Side-chain recognition in a minibinder against signal peptidase I

The target was signal peptidase I from Actinomycetes, possibly a single domain of the protein: MPHDDAPTAPHSAPTHADKPAAAAHAGEPLDAAAHVGRPVPDATVYVGKADLDAPGEQGWLLGHFRPPDDPRHSTDVEIKWGRHPKGDRRAQWVTGEERTALLILISGRFHVELPDRTVVLTEPGDYVVWGKGVDHSWLAEQESVVLTVRWPSVAGYKVPPPE

The starting binder had 88 residues: KKKVKFIIEFDEDFPPIHLEELKKEYKKGIFKTVIKYAKKMKKKDPSIIIDAQKIKEKVSKLPLSGSGSGSVEELEIELDEDEDEEEN

Here is the predicted structure of the unmutated complex.
């Protein structure tokens, strides 16, 4: 882009008593091939595969149990990836849960058992939300994958008042 | 002297604690809760002396091996009582 065509440009731009300049070279476009990004070197981004990350953590992907500098650390929410073989069911009902949960079907056919009914999730995206204190259980009628979001993310222990 | 037993109950549906950093954070939370209860007891009995450093040392020794198992761990704390000092 020569700068010598503007009406406000002075006629005698820089007076390089220079060698004759070569014609300005048209630069390459900024570049696509050179733009293969390097991984982000800090902890602001994590890219993972749930089936690789979850088994060692009992299905858990994200929550307060991750290191504080890990993008998967959160005290606001915890997320579980549950891969269940056909016929898998919880051995006992959950009671006394103080967290709110959303469970959404990713694949398969999955029952959420509640005190007064059973909700059967049959298509990807079918989901159920239950609030504090709702006792529940579950059964995988077929091999199923479910995502559970539970909040808040709190320590996995209680200390009752001493007697 | 007053002995107080605390029971730490671990959730069955929670990941195992692998990180020493997380164990430290759990111990901080347990310590705060124990102190909270000790302060409630002191309100009812002002002769109780709360030695926060001694309680912290006891909490620091918890193994925290029960996470993800539905087990319990015991923590016993001694709370001293301010006995009258006999003066001459």
């Amino acid at each position: 882009m020569p700068h010598d065509d503007a009406p406000t440009a002075p006629h005698s731009a820089p007076t390089h008593a220079d060698k004759p300049a070569a014609a300005a070279h048209a630069g390459e476009p900024l570049d696509a091939a050179a733009h293969v990004g390097r991984p982000v070197p800090d902890a602001t981004v994590y890219v993972g595969k749930a089936d690789l990350d979850a088994p060692g953590e009992q299905g858990w992907l994200l929550g307060h149990f991750r290191p504080p500098d890990d993008p998967r650390h959160s005290t606001d929410v915890e997320i579980k990836w549950g891969r269940h073989p056909k016929g898998d069911r919880r051995a006992q009902w959950v009671t006394g849960e103080e967290r709110t949960a959303l469970l959404i079907l990713i694949s398969g056919r999955f029952h959420v058992e509640l005190p007064d009914r059973t909700v059967v999730l049959t298509e990807p995206g079918d989901y159920v939300v239950w609030g504090k204190g709702v006792d529940h259980s579950w059964l995988a009628e077929q091999e199923s994958v479910v995502l559970t979001v539970r909040w808040p993310s709190v320590a996995g222990y209680k200390v009752p008042p001493p007697e | 002297k007053k002995k107080v037993k605390f029971i730490i109950e671990f959730d069955e549906d929670f990941p195992p604690i692998h990180l020493e950093e997380l164990k430290k954070e759990y111990k901080k939370g347990i310590f705060k809760t124990v102190i909270k209860y000790a302060k409630k007891m002191k309100k009812k009995d002002p002769s109780i002396i709360i030695d926060a450093q001694k309680i912290k040392e006891k909490v620091s020794k918890l193994p925290l091996s029960g996470s993800g198992s539905g087990s319990v761990e015991e923590l016993e704390i001694e709370l001293d009582e301010d006995e009258d000092e006999e003066e001459n």

The site consisted mostly of target loops. One stretch, A155 to P162, offered exposed backbone and the nonpolar surfaces of Y157, V159 and a run of prolines. Another presented Q58, W60, H64 and F65. Strand residues E78, K80 and R150, with loop residues R90 and R99, made a charged, mainly basic patch. The binder met these with its first strand, the following loop and its first helix.

All structures were modeled, and every statement about binding is a prediction from those models rather than a measurement. Substitutions were made in the binder, and each mutant was compared with its parent, the best design up to that point.

L22->Q left computed binding essentially unchanged. In the binder's first helix, leucine had rested against target F65. Glutamine kept that contact and hydrogen-bonded to the backbone of F65 and R66, but binder D13 lost its salt bridges to target K80 and R150. Gains and losses may have canceled, and the parent was retained.

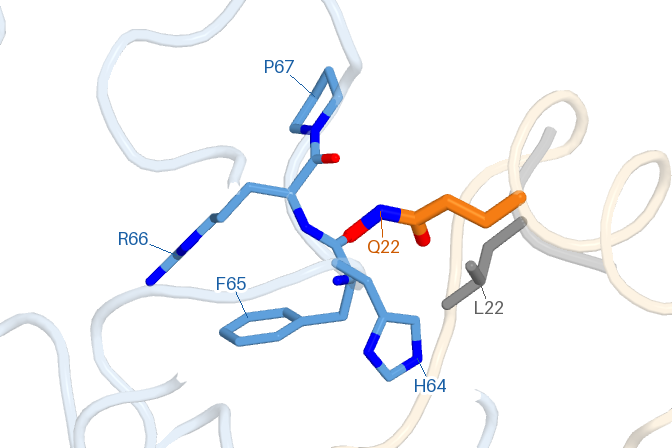
Binder L22->Q beside target H64, F65, R66 and P67, with the old side chain gray, the new one orange and target residues blue. In every panel, a dashed line is a polar contact in that particular model; some don't hold up in repeat predictions, and the text doesn't count them.

F14->H + P16->S was predicted to destabilize the complex severely. These binder loop residues had lain against target G156 and Q58, respectively. The mutant could not be placed reliably, so its contacts were unknown. Losing a nonpolar ring and a proline's backbone restraint together may have unsettled the loop.

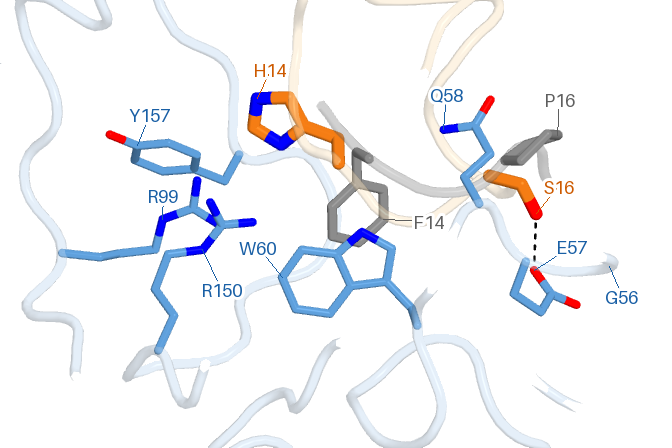
F14->H + P16->S near target Q58, W60, R99 and R150.

With Y26->H, computed binding went down. The tyrosine, on the binder's first helix, had hydrogen-bonded to target H64 and nestled against H64, A155 and Y157. Histidine kept A155 and Y157 but lost H64, suggesting that its shorter side chain could not span both target loops.

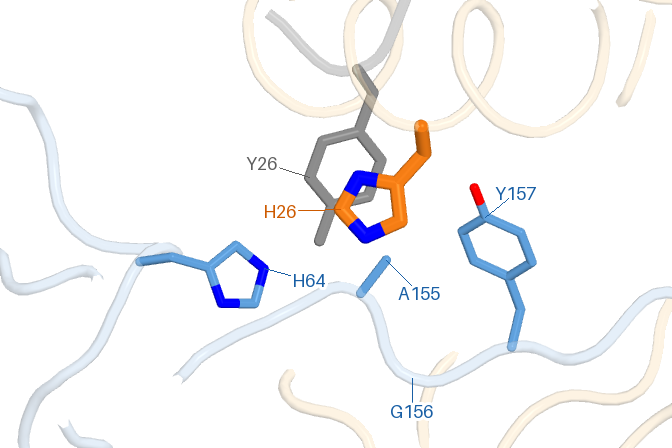
Y26->H among target H64, A155, G156 and Y157.

Computed binding fell sharply for P15->H + I30->M. The binder's loop proline had sat against target W60 and F65, while its helical I30 touched target Y157 and hydrogen-bonded to it through the backbone. No dependable pose emerged. Proline rings fit well against aromatic faces, so that loss was a plausible cause, though the flexible methionine could also have contributed.

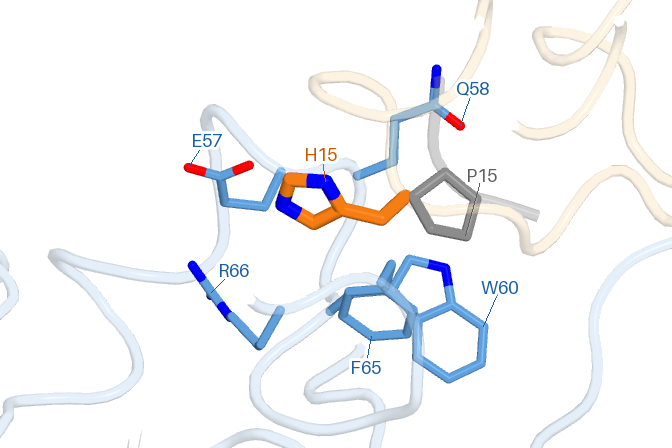
P15->H, one substitution of the pair, near target Q58, W60 and F65.

P15->Q + H18->Y was predicted to destabilize the complex. It too removed the proline from target W60 and F65, while enlarging a binder loop residue that had only grazed target G56 and E57. The mutant's placement was uncertain. Suspicion again fell on the proline, but neither substitution was tested separately.

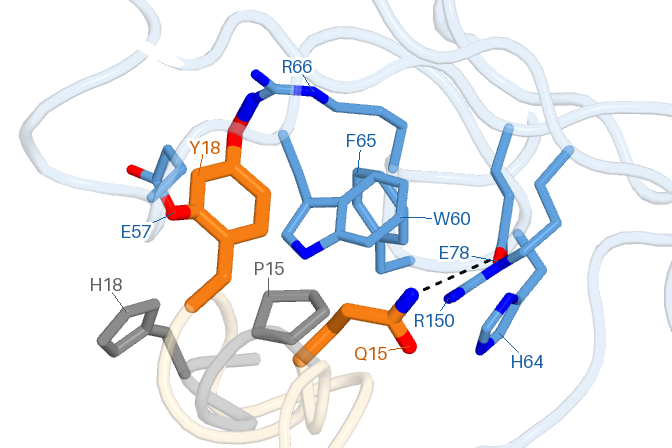
P15->Q + H18->Y near target E57, W60, H64 and F65.

D11->A + I30->Y brought a large drop in computed binding. Binder loop residue D11 had formed a salt bridge with target R99 and a backbone hydrogen bond with G156. Alanine could not supply the charge, and tyrosine at binder position 30 may have crowded target Y157. Without a trustworthy pose, both explanations remained conjecture.

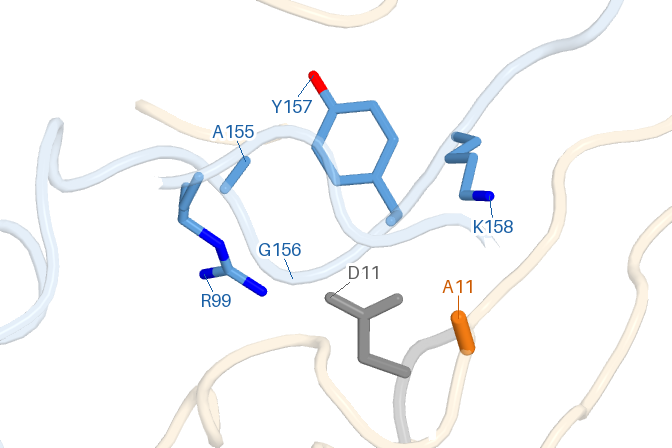
D11->A near target R99, G156 and Y157, with the mutant laid onto the parent's pose.

For I8->Q + I30->M, the predicted destabilization was also severe. Both binder isoleucines, one on the strand and one on the helix, had leaned on target Y157. The model found no convincing arrangement for the mutant. A polar amide and a flexible methionine may have made a poorer seat for the ring than the branched hydrocarbons had.

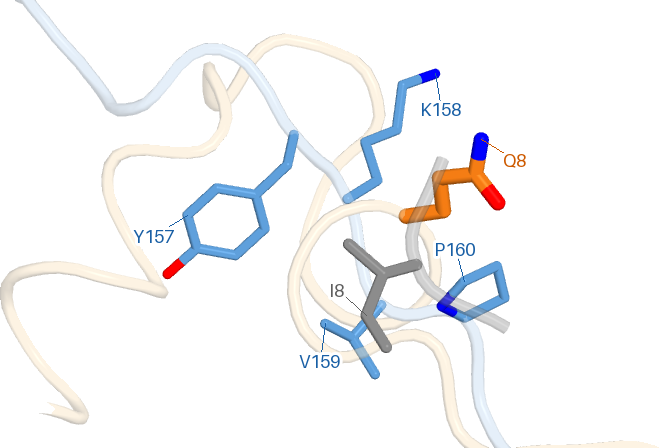
I8->Q near target Y157, K158 and V159, with the mutant superimposed on the parent's pose.

F6->L + F10->L sent computed binding steeply down. On the binder's strand, F6 had covered target V159 and P162, and F10 in the loop had met target Y157. The mutant's pose was unresolved. Leucine preserved hydrophobicity, so the size or flat shape of one or both rings probably mattered.

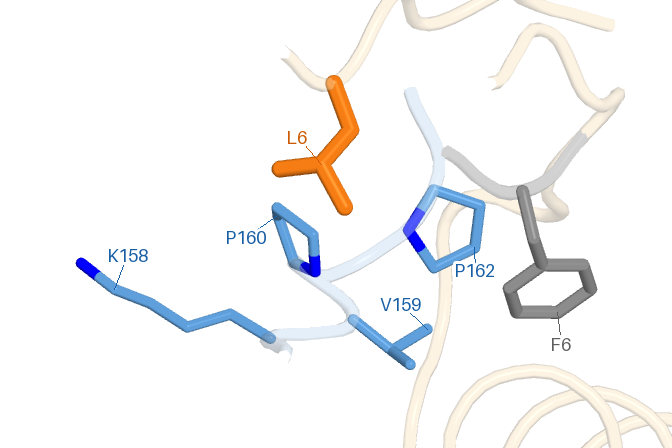
F6->L near target V159, P160 and P162, with the mutant overlaid on the parent's pose.

I48->L was predicted to stabilize the complex greatly. Neither residue at this binder loop position made a persistent target contact. Elsewhere, binder D13 gained a hydrogen bond to target W60, and binder Y26 stopped packing against target H64. These shifts hardly explained so large a gain, which may have arisen indirectly through the binder's own packing. This mutant became the parent.

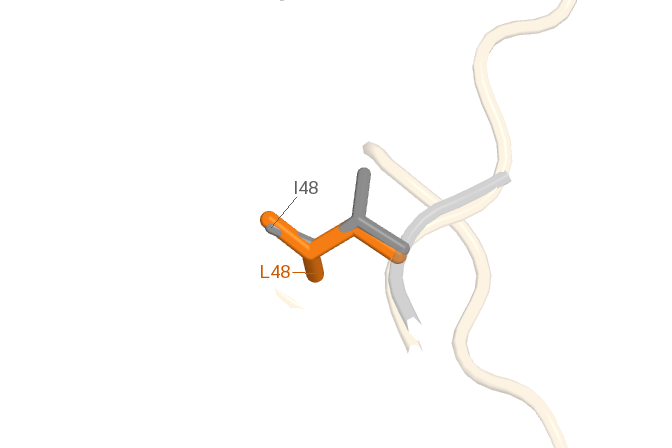
I48->L, with the parent laid onto the mutant's pose and no target residue near enough to draw.

On this parent, K5->G + D11->A lowered computed binding drastically, and no reliable pose was obtained. Binder K5 had only brushed target P162, but glycine tends to weaken a strand. Alanine again removed the binder charge that had paired with target R99. Either effect could have been responsible.

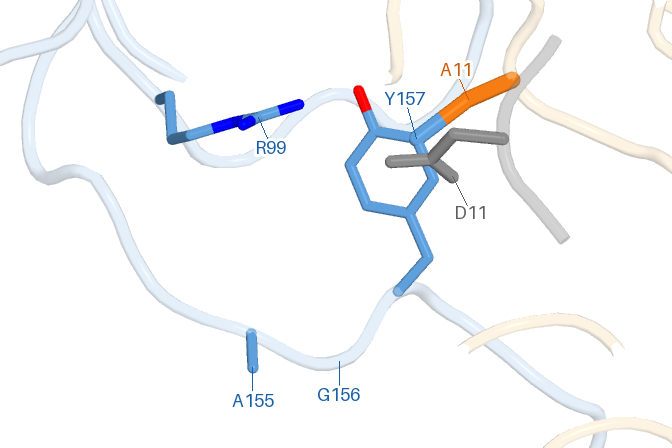
D11->A, one substitution of the pair, near target R99, A155, G156 and Y157.

Computed binding went down with F14->Y. In the current parent, binder F14 lay against target H64, F65 and G156. Tyrosine added hydrogen bonds to target H64, E78 and the V154 backbone, but left F65. Binder D13 and H18 also lost their hydrogen bonds to target W60 and E57. Accommodating the hydroxyl apparently cost the loop more than the new bonds returned.

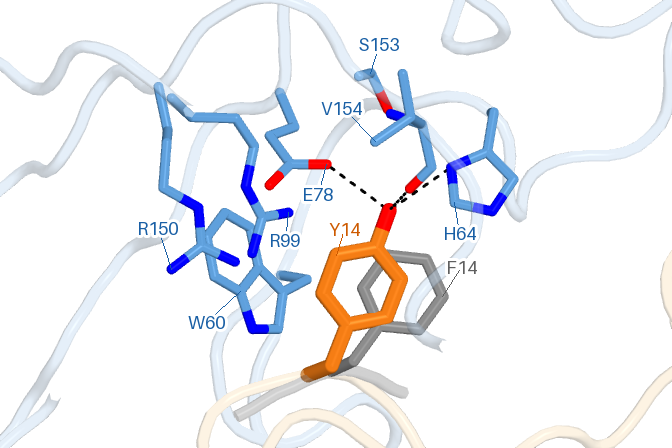
F14->Y among target H64, E78, R150 and V154.

E12->D + F14->L + G68->N was predicted to be strongly destabilizing. All lay in binder loops. The shorter acid at position 12 lost its salt bridge to target R90, and leucine touched target W60 instead of H64, F65 and G156. Asparagine gave up glycine's marginal contact with target Q58. The lost reach at 12 and 14 was a plausible cause, though the effects could not be separated.

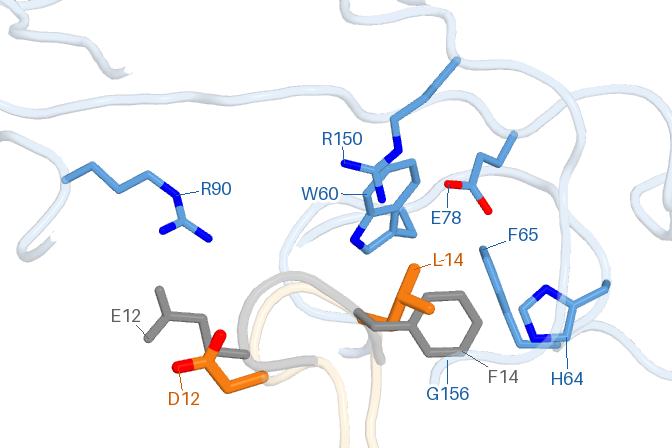
F14->L and E12->D near target W60, H64, F65 and R90.

F6->L alone cut computed binding heavily. Leucine still touched target P162 and even reached V159, so the local contacts did not explain the loss. Farther off, binder E9 left target P160, and binder D11 came near the like charge of target E97. The larger ring may have been needed to position the strand.

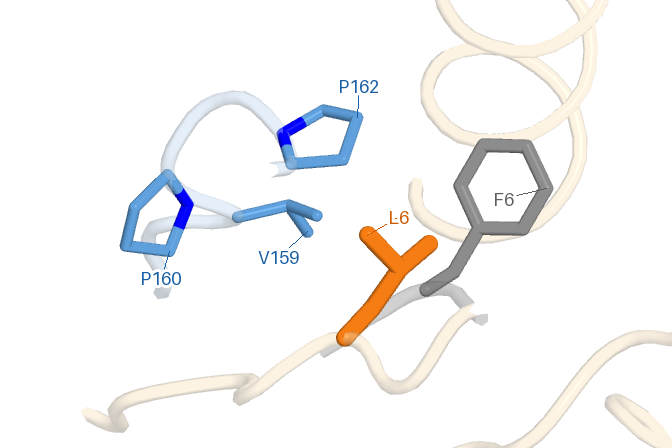
F6->L against target V159, P160 and P162.

L22->Q, repeated on the parent carrying L48, was predicted to destabilize the complex markedly. Glutamine again touched target F65 and bonded to its backbone. Binder E12 stopped packing on target R90, while binder D13 gained a salt bridge there and traded its side-chain bond to target W60 for a backbone one. These exchanges gave no clear explanation, but the substitution's effect evidently depended on its background.

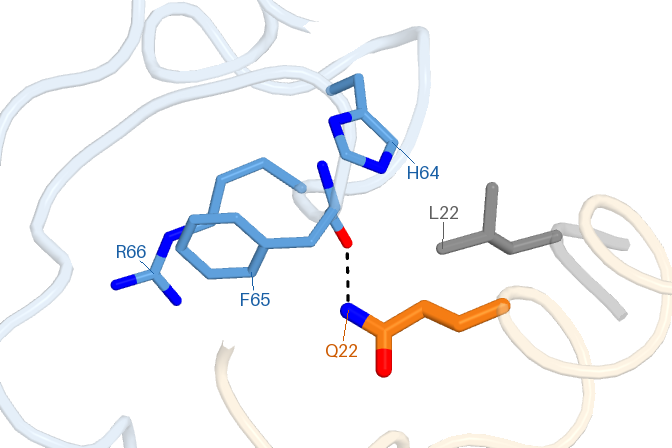
L22->Q beside target H64, F65 and R66.

With K5->I + F14->R, computed binding declined. Binder position 5 remained at the fringe of target P162. Arginine at 14 kept target G156 but lost H64, F65 and the backbone bond to Q58. A positive charge probably suited the neighborhood of target R150 poorly, although isoleucine's share was unknown.

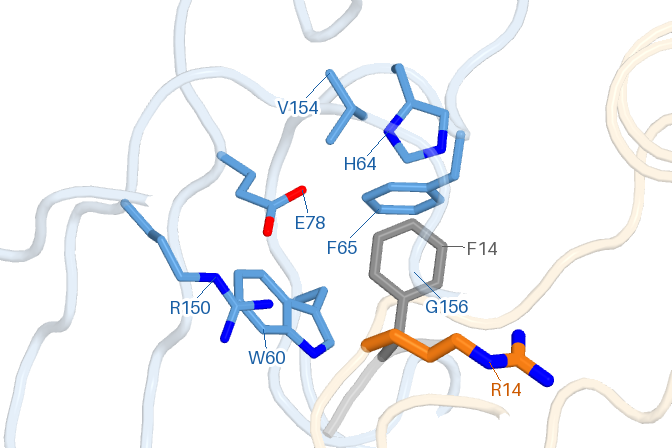
F14->R near target H64, F65, E78, R150 and G156.

I7->L + Y37->F was predicted to destabilize the complex. Binder strand position 7 stayed peripheral to target K158 through P160, and phenylalanine on the helix kept tyrosine's contacts with target P160, P161 and P162. Binder D13 lost its backbone bond to target R150, but nothing at the substituted positions clearly accounted for the result.

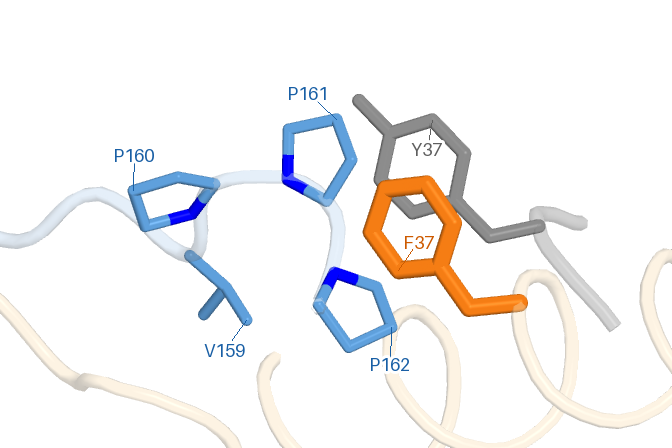
Y37->F against target V159, P160, P161 and P162.

Computed binding went up with F14->D + L22->Q. Aspartate gave up the ring's contacts with target H64 and F65 and formed salt bridges with target R99 and R150, despite the nearby acid E78. Glutamine bonded to the target backbone at H64, F65 and R66. Binder D11 switched from target R99 to R90 and lost its backbone bond to G156, while binder D13 engaged target R90 and W138.

Because L22->Q alone had been predicted to harm this same parent, the aspartate made the difference, at least alongside Q22. Its charge probably complemented the arginines better than aromatic or basic side chains had. Both substitutions passed into the new parent.

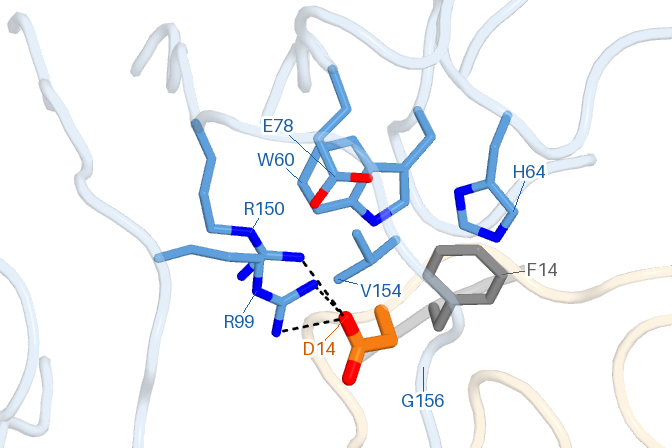
F14->D among target E78, R99, R150 and G156.

L19->S + K40->E + E81->L was predicted to stabilize the complex. Serine removed a binder loop contact with target P67, and binder positions 40 and 81, in helix and loop, had no lasting target contact before or after. Binder E12 gained a backbone bond to target Q58 and binder Y26 settled against target G156, while binder Q22 stopped packing on target F65. The benefit seemed indirect and could not be assigned to one substitution. All were kept.

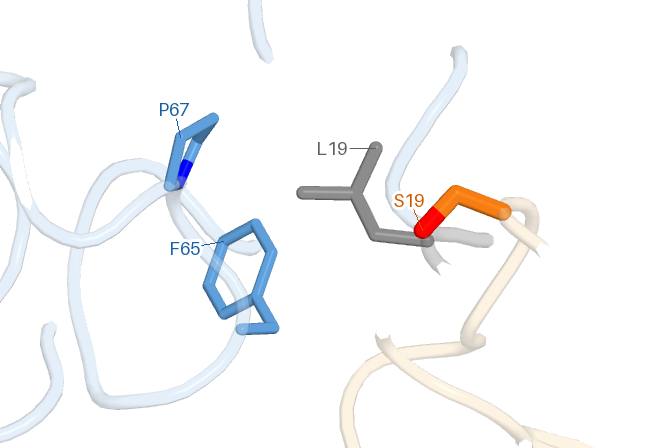
L19->S near target F65 and P67.

That mutant was the best design overall, with a confidently modeled interface and computed binding far above the start. It carried F14->D + L19->S + L22->Q + K40->E + I48->L + E81->L: KKKVKFIIEFDEDDPPIHSEEQKKEYKKGIFKTVIKYAKEMKKKDPSLIIDAQKIKEKVSKLPLSGSGSGSVEELEIELDLDEDEEEN

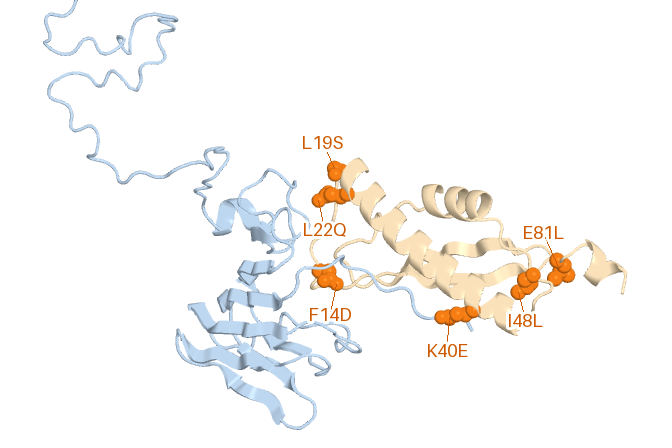
The final complex, with the target pale blue, the binder pale orange and side chains differing from the start shown as orange spheres.

Taken together, the predictions favored nonpolar cover for the target's Y157 to P162 stretch, supplied by binder F6, I8, F10, I30 and Y37, with E9 pairing to the backbone of target K158. They favored tyrosine at binder position 26, between target H64 and Y157, and proline at 15 against target W60 and F65. The target's K80, R90, R99 and R150 were best met by the acidic binder loop D11, E12, D13 and D14. Glutamine at 22 was favored only in company with D14, and leucine at 48 was favored despite lying off the interface.

The predictions argued against shrinking the rings at binder positions 6 and 26 and against tyrosine at 14. Less directly, since the evidence came from combined substitutions, they discouraged a positive charge at 14, removing the acid at 11, and replacing the loop prolines or the isoleucines at 8 and 30.